# Fitting a nanobody to a Verrucomicrobiota glycogen-binding domain

The surface this nanobody covered was a patch of short strands and loops, where a methionine and a tryptophan lay among acidic and basic side chains. It belonged to a Verrucomicrobiota protein containing an AMP-activated protein kinase glycogen-binding domain.

Target sequence: MKWNRLRRKNMKTKGEKVYTSFELKAPSAEEVMVCGDFTEWESKARRLRRLKSGLWKATLKLPRGDHQYRFKVDGMWLNDPSCSGQIDNGLGGLNSIVTVE

Starting nanobody: EVQLVESGGGLVQTGGSLRLSCTASGSTISDYSTGWYRQVPGTQYELVAGITKSGRTFYEDSVKGRFTISRDNAKNTLYLQMNSLKPEDTGMYYCAGDFDPGAGQSWGQGTQVTVSS

In silico complex, binder last:
């Protein structure tokens, strides 16, 4: 994945930030990360916290607009199964899209 | 350049078994988390099973107890043993891993699994 190109495009949207929640049900996982344009992909990936229910969560402040992301579950990439929006990432896979309003 | 070559797919009847293989060149698979994905055309890729470099395994709920991921480090090969196959297991199966973070996940070309009712 070409982190530097995506990161520069997304940083032009700096401005008002809104709390945005990321959730994934993965009760048997030992580590869940969210990686996106807002974390410089893997470079500053955010670790989710596992709840007793097996749900993993993190809340991030993101600028308004569309953001691309995926989860990394025990080192394996996974699109957000609760998200219908996806875009070809140009690297043989898809990225999930969240719109922050 | 990491290359991944899948084999072992085919047409089987419900309740049958297949063993998928994925041989890697250009990298050592035991140094990375690797796994099997599947796709029915027009749908999302689904992570079916994964194995971490320490050897811990992950399975999607619908395949637990039926599928087993393993690897043979001497042959640099990842396996997926698929038992008690169901028509909903039909799809293109890919092995994949993130062997060069930042350059994208490497994928094989896939092997078709078709389960008839």

All structures and binding effects here were computed, not measured. Residues are numbered sequentially along each chain, without an antibody numbering scheme, and every substitution was in the binder.

At the start, binder framework residues Y37 and L47 rested against target M76, while Q105 in the binder's third binding loop, CDR3, lay against target W77. Salt bridges joined binder R56 to target E30 and binder D98 to target K72.

## S33Q/F58M

Against the starting design, S33Q/F58M lost on predicted affinity. S33 in CDR1 had hydrogen-bonded to the backbone of target D74, and F58 in CDR2 had leaned on target V73. A longer glutamine may have fitted poorly so near the backbone, but the design had no reliable pose to show which substitution mattered. Neither was kept.

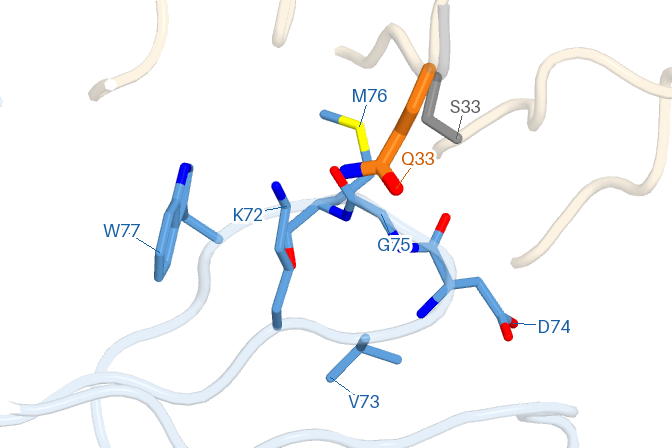
S33Q laid onto the earlier pose, with the old side chain gray, the new one orange and target residues K72 to W77 blue. These views use one predicted model apiece and draw its polar contacts as dashes; the text follows the consensus of the predictions, so the two can differ.

## T34L/D98W

With T34L/D98W, modelled binding appeared diminished. T34 in CDR1 had only grazed target M76, whereas D98 in CDR3 had paired with target K72 and hydrogen-bonded to W77. Tryptophan removed the charge and added considerable bulk, a possible cause, though the new binding geometry was uncertain.

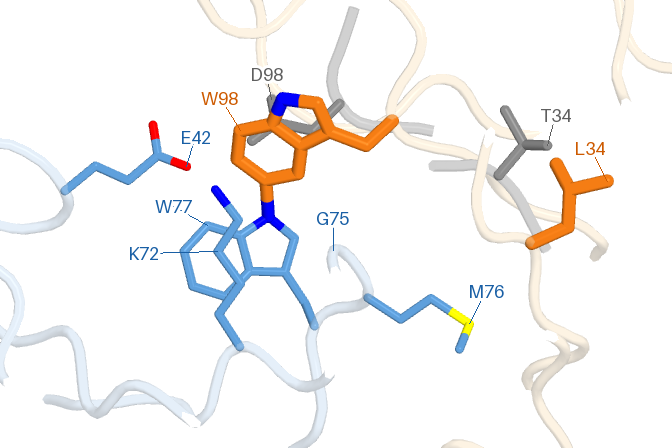
D98W and T34L beside target E42, K72, M76 and W77.

## S33T/R56K/D98Q

In the S33T/R56K/D98Q design, the binder's predicted hold was weaker. Threonine preserved a hydroxyl in CDR1 and lysine a positive charge in CDR2, while glutamine made position 98 longer and neutral. These modest changes all fell on residues with polar bonds to the target, and together they left no dependable pose.

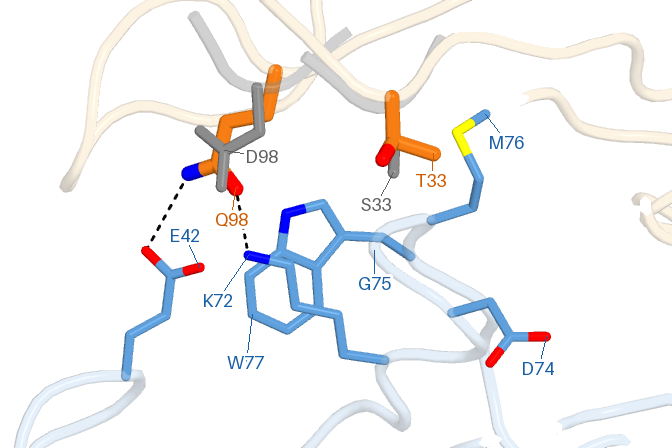
D98Q and S33T near target E42, K72, D74 and W77.

## F58H

For F58H, the computed result was that binding held about level. Histidine gave up phenylalanine's contact with target V73 and only brushed M76. Binder S33 and Y37 also lost their packing against target M76, while binder D98 settled against target W77. With no clear gain, the starting design stayed.

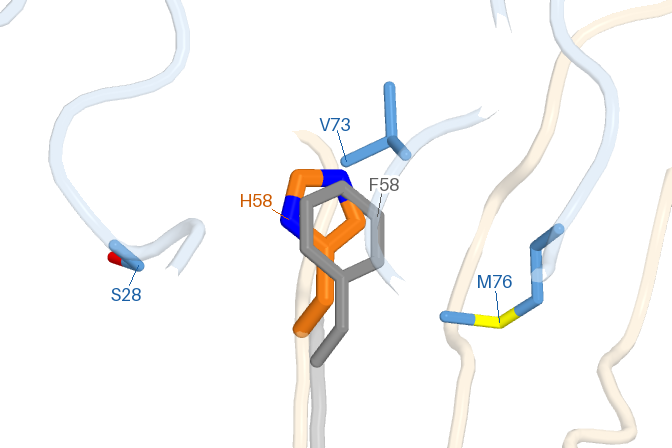
F58H with target S28, V73 and M76.

## R56S/P101F/A103G

Relative to the starting design, R56S/P101F/A103G made the predicted interaction weaker. Serine could not replace the salt bridge from R56 to target E30. In CDR3, P101 and A103 had scarcely reached target E42 and L91, respectively, but removing proline and adding glycine may have loosened the loop. No trustworthy pose emerged to distinguish these explanations.

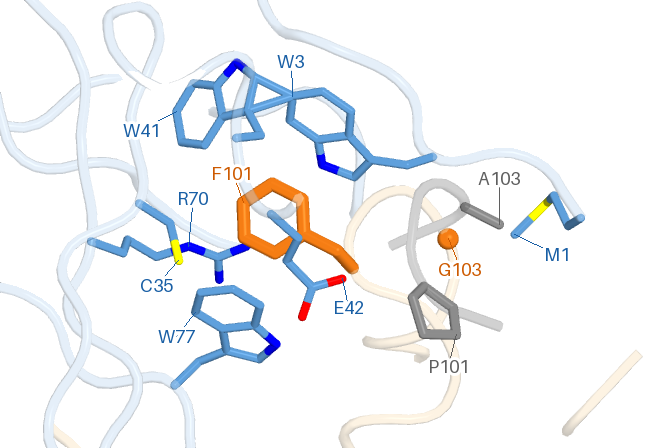
P101F and A103G with target residues including W41, E42, R70 and W77.

## S33P/T57A/D98N

Against the starting design, S33P/T57A/D98N won on predicted affinity. N98 traded aspartate's bonds to target K72 and W77 for a hydrogen bond to the G75 backbone. It also removed a negative charge near target E42, which may have repaid the lost salt bridge.

Binder P33 still lay against target G75 and M76, without serine's hydrogen bond, and A57 in CDR2 made no lasting contact. Binder Y37 gained packing with target W77, and the backbone of binder Y59 bonded to target S28. All three substitutions were carried forward.

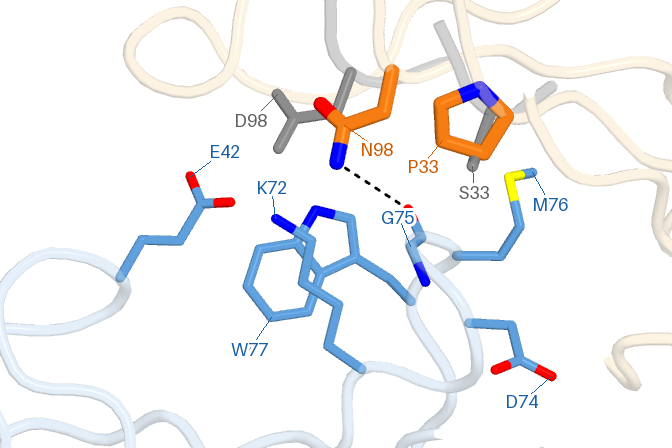
D98N and S33P beside target E42, K72 and D74 to W77.

## A96H

In the presence of A96H, predicted binding appeared greatly diminished. A96, at the base of CDR3, had been just within reach of target M76. There may have been too little room for a histidine ring, although no reliable pose confirmed this. Alanine stayed.

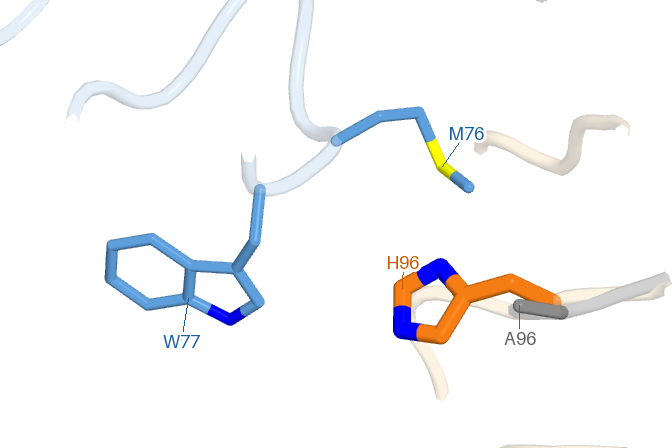
A96H laid onto the earlier pose beside target M76 and W77.

## F58Y/P101F/Q105V

In the F58Y/P101F/Q105V design, the computed hold was far weaker. Binder F58 had by now been resting against target S28 and D74, and binder P101 had skimmed target E42. Q105 had both packed against target W77 and hydrogen-bonded to its backbone. The design could not be placed with confidence, leaving each substitution's share unclear.

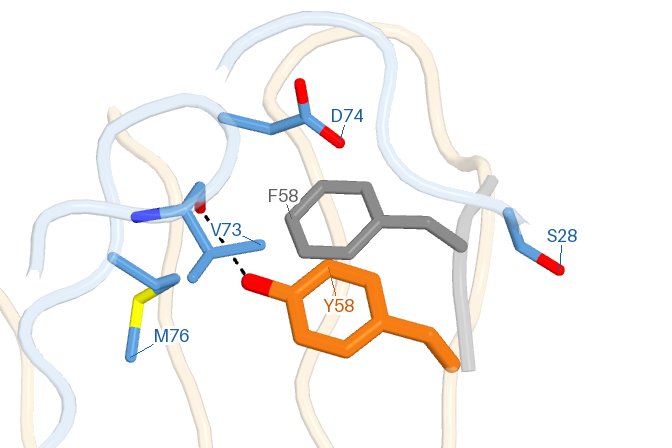
F58Y among target S28, V73, D74 and M76.

## Q105W

For Q105W alone, the prediction was that binding worsened. An aromatic ring can stack against a tryptophan such as target W77, but no convincing pose appeared. Glutamine's flexible, polar side chain probably combined packing and hydrogen bonding in a way that the rigid indole could not.

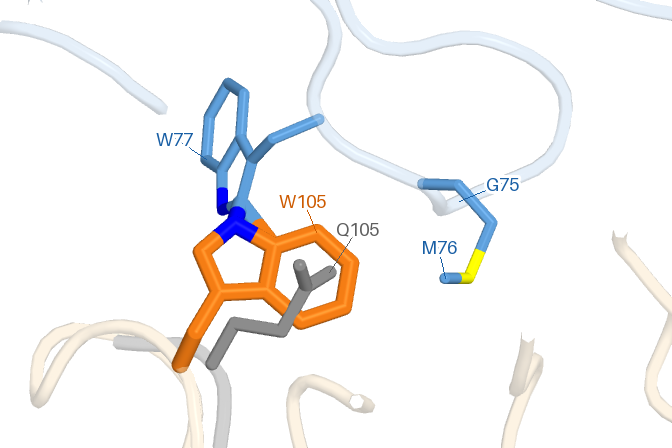
Q105W next to target G75, M76 and W77.

## Q105V

Relative to the best design so far, Q105V made the modelled interaction much weaker. Valine is short and branched, with no side-chain group to bond to the backbone of target W77. Its pose was uncertain, but losses with both a larger and a smaller residue suggested that glutamine's reach and polarity mattered.

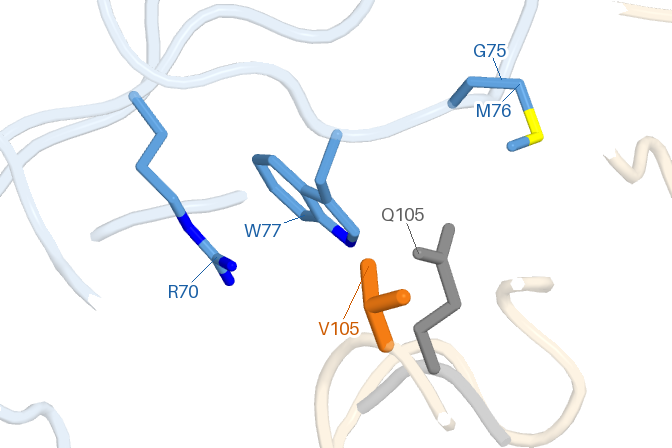
Q105V near target R70, G75, M76 and W77.

## P33A/N98D/Q105L

Against the best design so far, P33A/N98D/Q105L lost heavily on predicted affinity. It removed the proline ring beside target G75 and M76, restored the acid that had sat near target E42, and replaced the amide beside target W77 with a hydrocarbon. Any of these could have hurt, and no firm pose separated them.

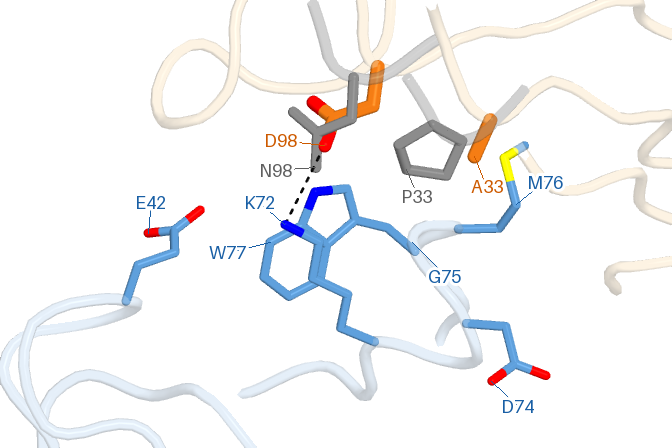
N98D and P33A with target E42, K72, G75 and M76.

## A103P

With A103P, computed binding appeared enhanced. Alanine had made no stable contact from this CDR3 position. Proline nestled against target L91, and its backbone hydrogen-bonded to target R70 and W77. Because proline restricts backbone rotation, it may have held the loop in a shape suited to those bonds. Binder F58 gained contact with target M76, while binder Y37 lost its packing with target W77. The substitution was kept.

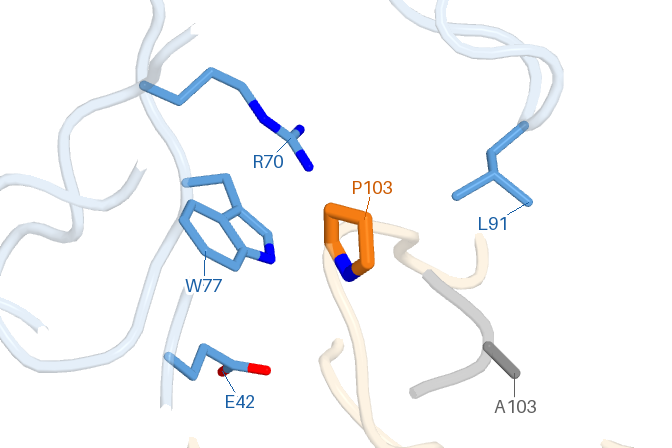
A103P, with the old binder laid onto the new pose, near target E42, R70, W77 and L91.

## T52Y/R56I/N98R

In the T52Y/R56I/N98R design, the expected hold was far weaker. T52 in CDR2 had hardly met target D74, but R56 had been forming salt bridges with target E30 and D74, which isoleucine cannot do. Arginine also put a long side chain where N98 had bonded to target G75. Without a credible pose, lost charge pairing and crowding remained guesses.

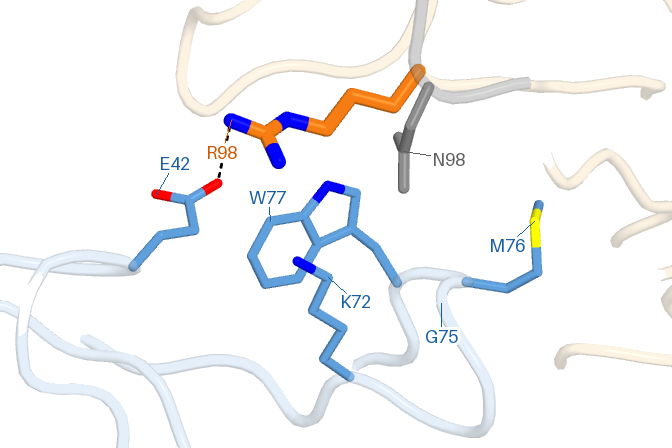
N98R beside target E42, K72, G75 and W77.

## T52R/F58H

For T52R/F58H, predicted binding improved greatly. R52 reached acids that threonine had not engaged, forming salt bridges with target E31 and D74. H58 exchanged phenylalanine's contacts with target V73 and M76 for packing against A29 and a hydrogen bond to D74.

Elsewhere, binder D61 bonded to target S28 and binder Q105 made a backbone-to-backbone bond with target L91, while the losses included binder R56's bridge to target D74. F58H alone had tied in the starting design, so histidine's value may have depended on R52 or the intervening changes. Both substitutions were carried forward.

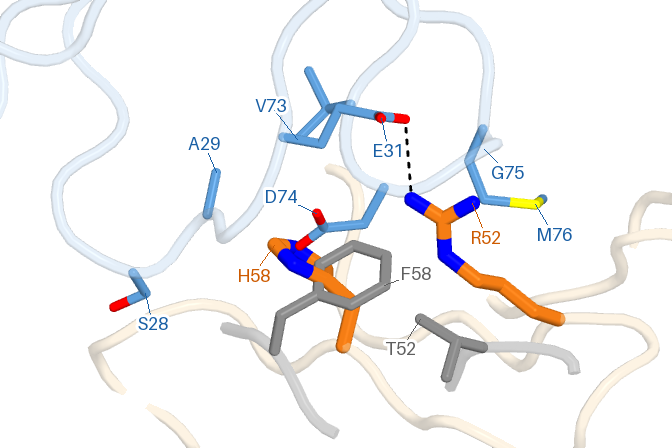
F58H and T52R with target S28, A29, E31 and D74.

## I29L/T34S/D100K

Relative to the best design so far, I29L/T34S/D100K made the predicted interaction stronger. In CDR3, K100 lay against target L91, presumably through its hydrocarbon stem, where aspartate had found no regular partner. In CDR1, L29 made no lasting contact and S34 only grazed target M76. Binder Y37 regained packing with target W77, and binder P103 lost a backbone bond to target N89. All three were kept, though their separate contributions were unknown.

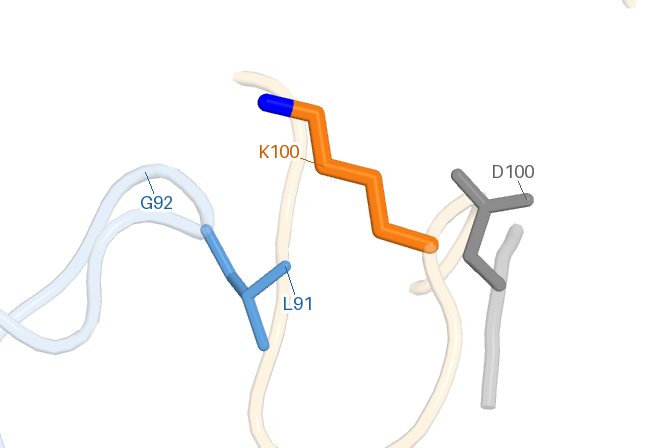
D100K beside target L91 and G92.

## G50E/R52K/N98H

Against the best design so far, G50E/R52K/N98H lost by a wide margin on computed affinity. Glutamate added bulk and charge at a CDR2 glycine close to target M76. Lysine lacked the broad guanidinium group that had engaged target E31 and D74, and histidine replaced the amide bonded to target G75. Each was a plausible cost, but the pose was unresolved.

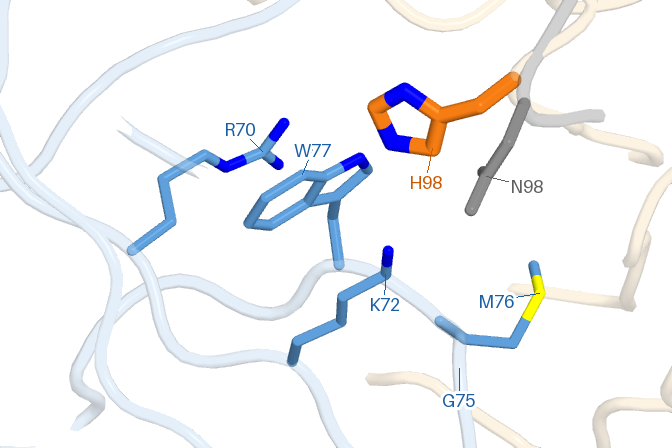
N98H laid onto the earlier pose near target R70, K72, G75 and W77.

## R52T/G102N/Q105Y

In the presence of R52T/G102N/Q105Y, modelled binding appeared sharply diminished. T52 still touched target D74, but the salt bridges were gone, as was binder D61's bond to target S28. Y105 stayed against target W77 and lost the backbone bond to L91. In CDR3, N102 gained packing with target W41, E42 and W77, and its backbone bond moved from W77 to E42. The extra packing apparently could not offset the lost polar interactions.

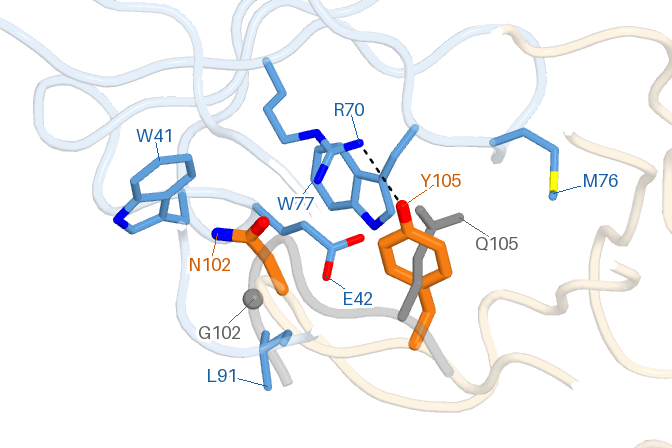
Q105Y and G102N among target W41, E42, W77 and L91.

## S34T/H58F/K100R

In the S34T/H58F/K100R design, the predicted hold was weaker. F58 returned to target V73 and M76 without histidine's hydrogen bond to D74, R100 barely reached target L91, and position 34 remained peripheral. Binder R52 also lost its bridge to target E31, hinting that H58 had helped position the arginine. None of the substitutions was kept.

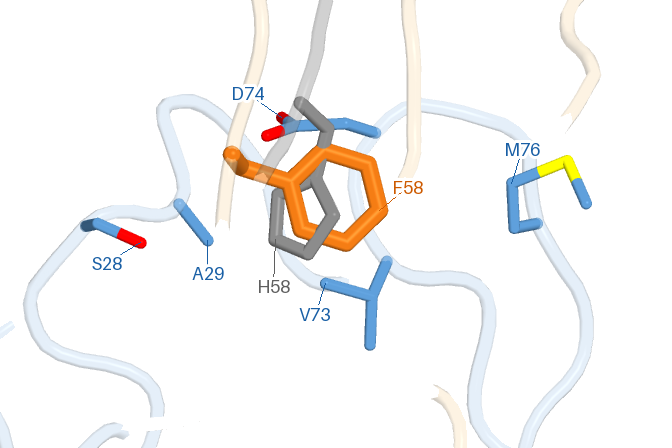
H58F with target S28, A29, V73, D74 and M76.

## S34T/H58F/N98D

For S34T/H58F/N98D, computed binding worsened greatly. T34 again only skimmed target M76, while F58 lost the contact with target A29 and the hydrogen bond to D74. Binder R52 switched from target E31 to E30. D98 recovered its bonds to target K72 and W77, but gave up G75 and sat near E42 again. That repulsion may have deepened the loss, and the design was set aside.

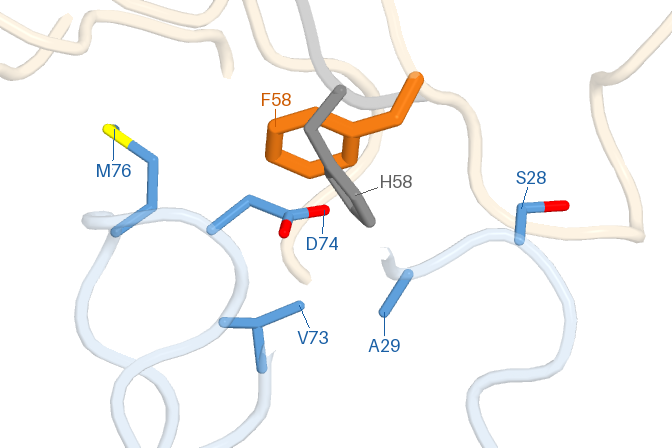
H58F in this design, beside target S28, A29, V73, D74 and M76.

## The resulting design

The best design overall carried I29L/S33P/T34S/T52R/T57A/F58H/D98N/D100K/A103P. It was predicted to bind far better than the start, with a confidently modelled interface.

Final sequence: EVQLVESGGGLVQTGGSLRLSCTASGSTLSDYPSGWYRQVPGTQYELVAGIRKSGRAHYEDSVKGRFTISRDNAKNTLYLQMNSLKPEDTGMYYCAGNFKPGPGQSWGQGTQVTVSS

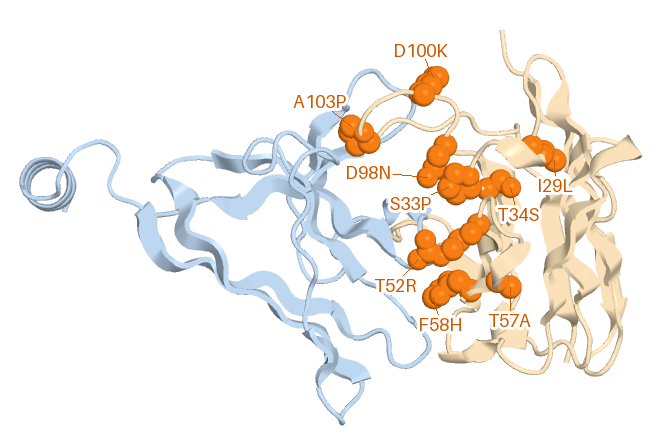
The final complex, with the target pale blue, the binder pale orange and side chains that differ from the start as orange spheres.

## What this target wants from a binder

The predictions favored hydrophobic cover for target M76 and W77, supplied by binder Y37 and L47, though neither was varied. In CDR3, they favored proline at 103 against target W41, R70, W77 and L91, and glutamine at 105 beside W77. Single substitutions supported both choices.

Evidence elsewhere came mostly from combined substitutions. Facing the target's acidic E30, E31 and D74, the predictions favored arginines at binder positions 52 and 56, with a hydrogen-bonding histidine at 58. They also favored a compact, neutral asparagine at 98 for the backbone of target G75, and possibly lysine at 100 against target L91.

The changes to avoid, by the same predictions, were added bulk at binder position 96, hydrophobic or aromatic replacements at 105, and combinations that removed the CDR2 arginines or put an acid or a large side chain at 98.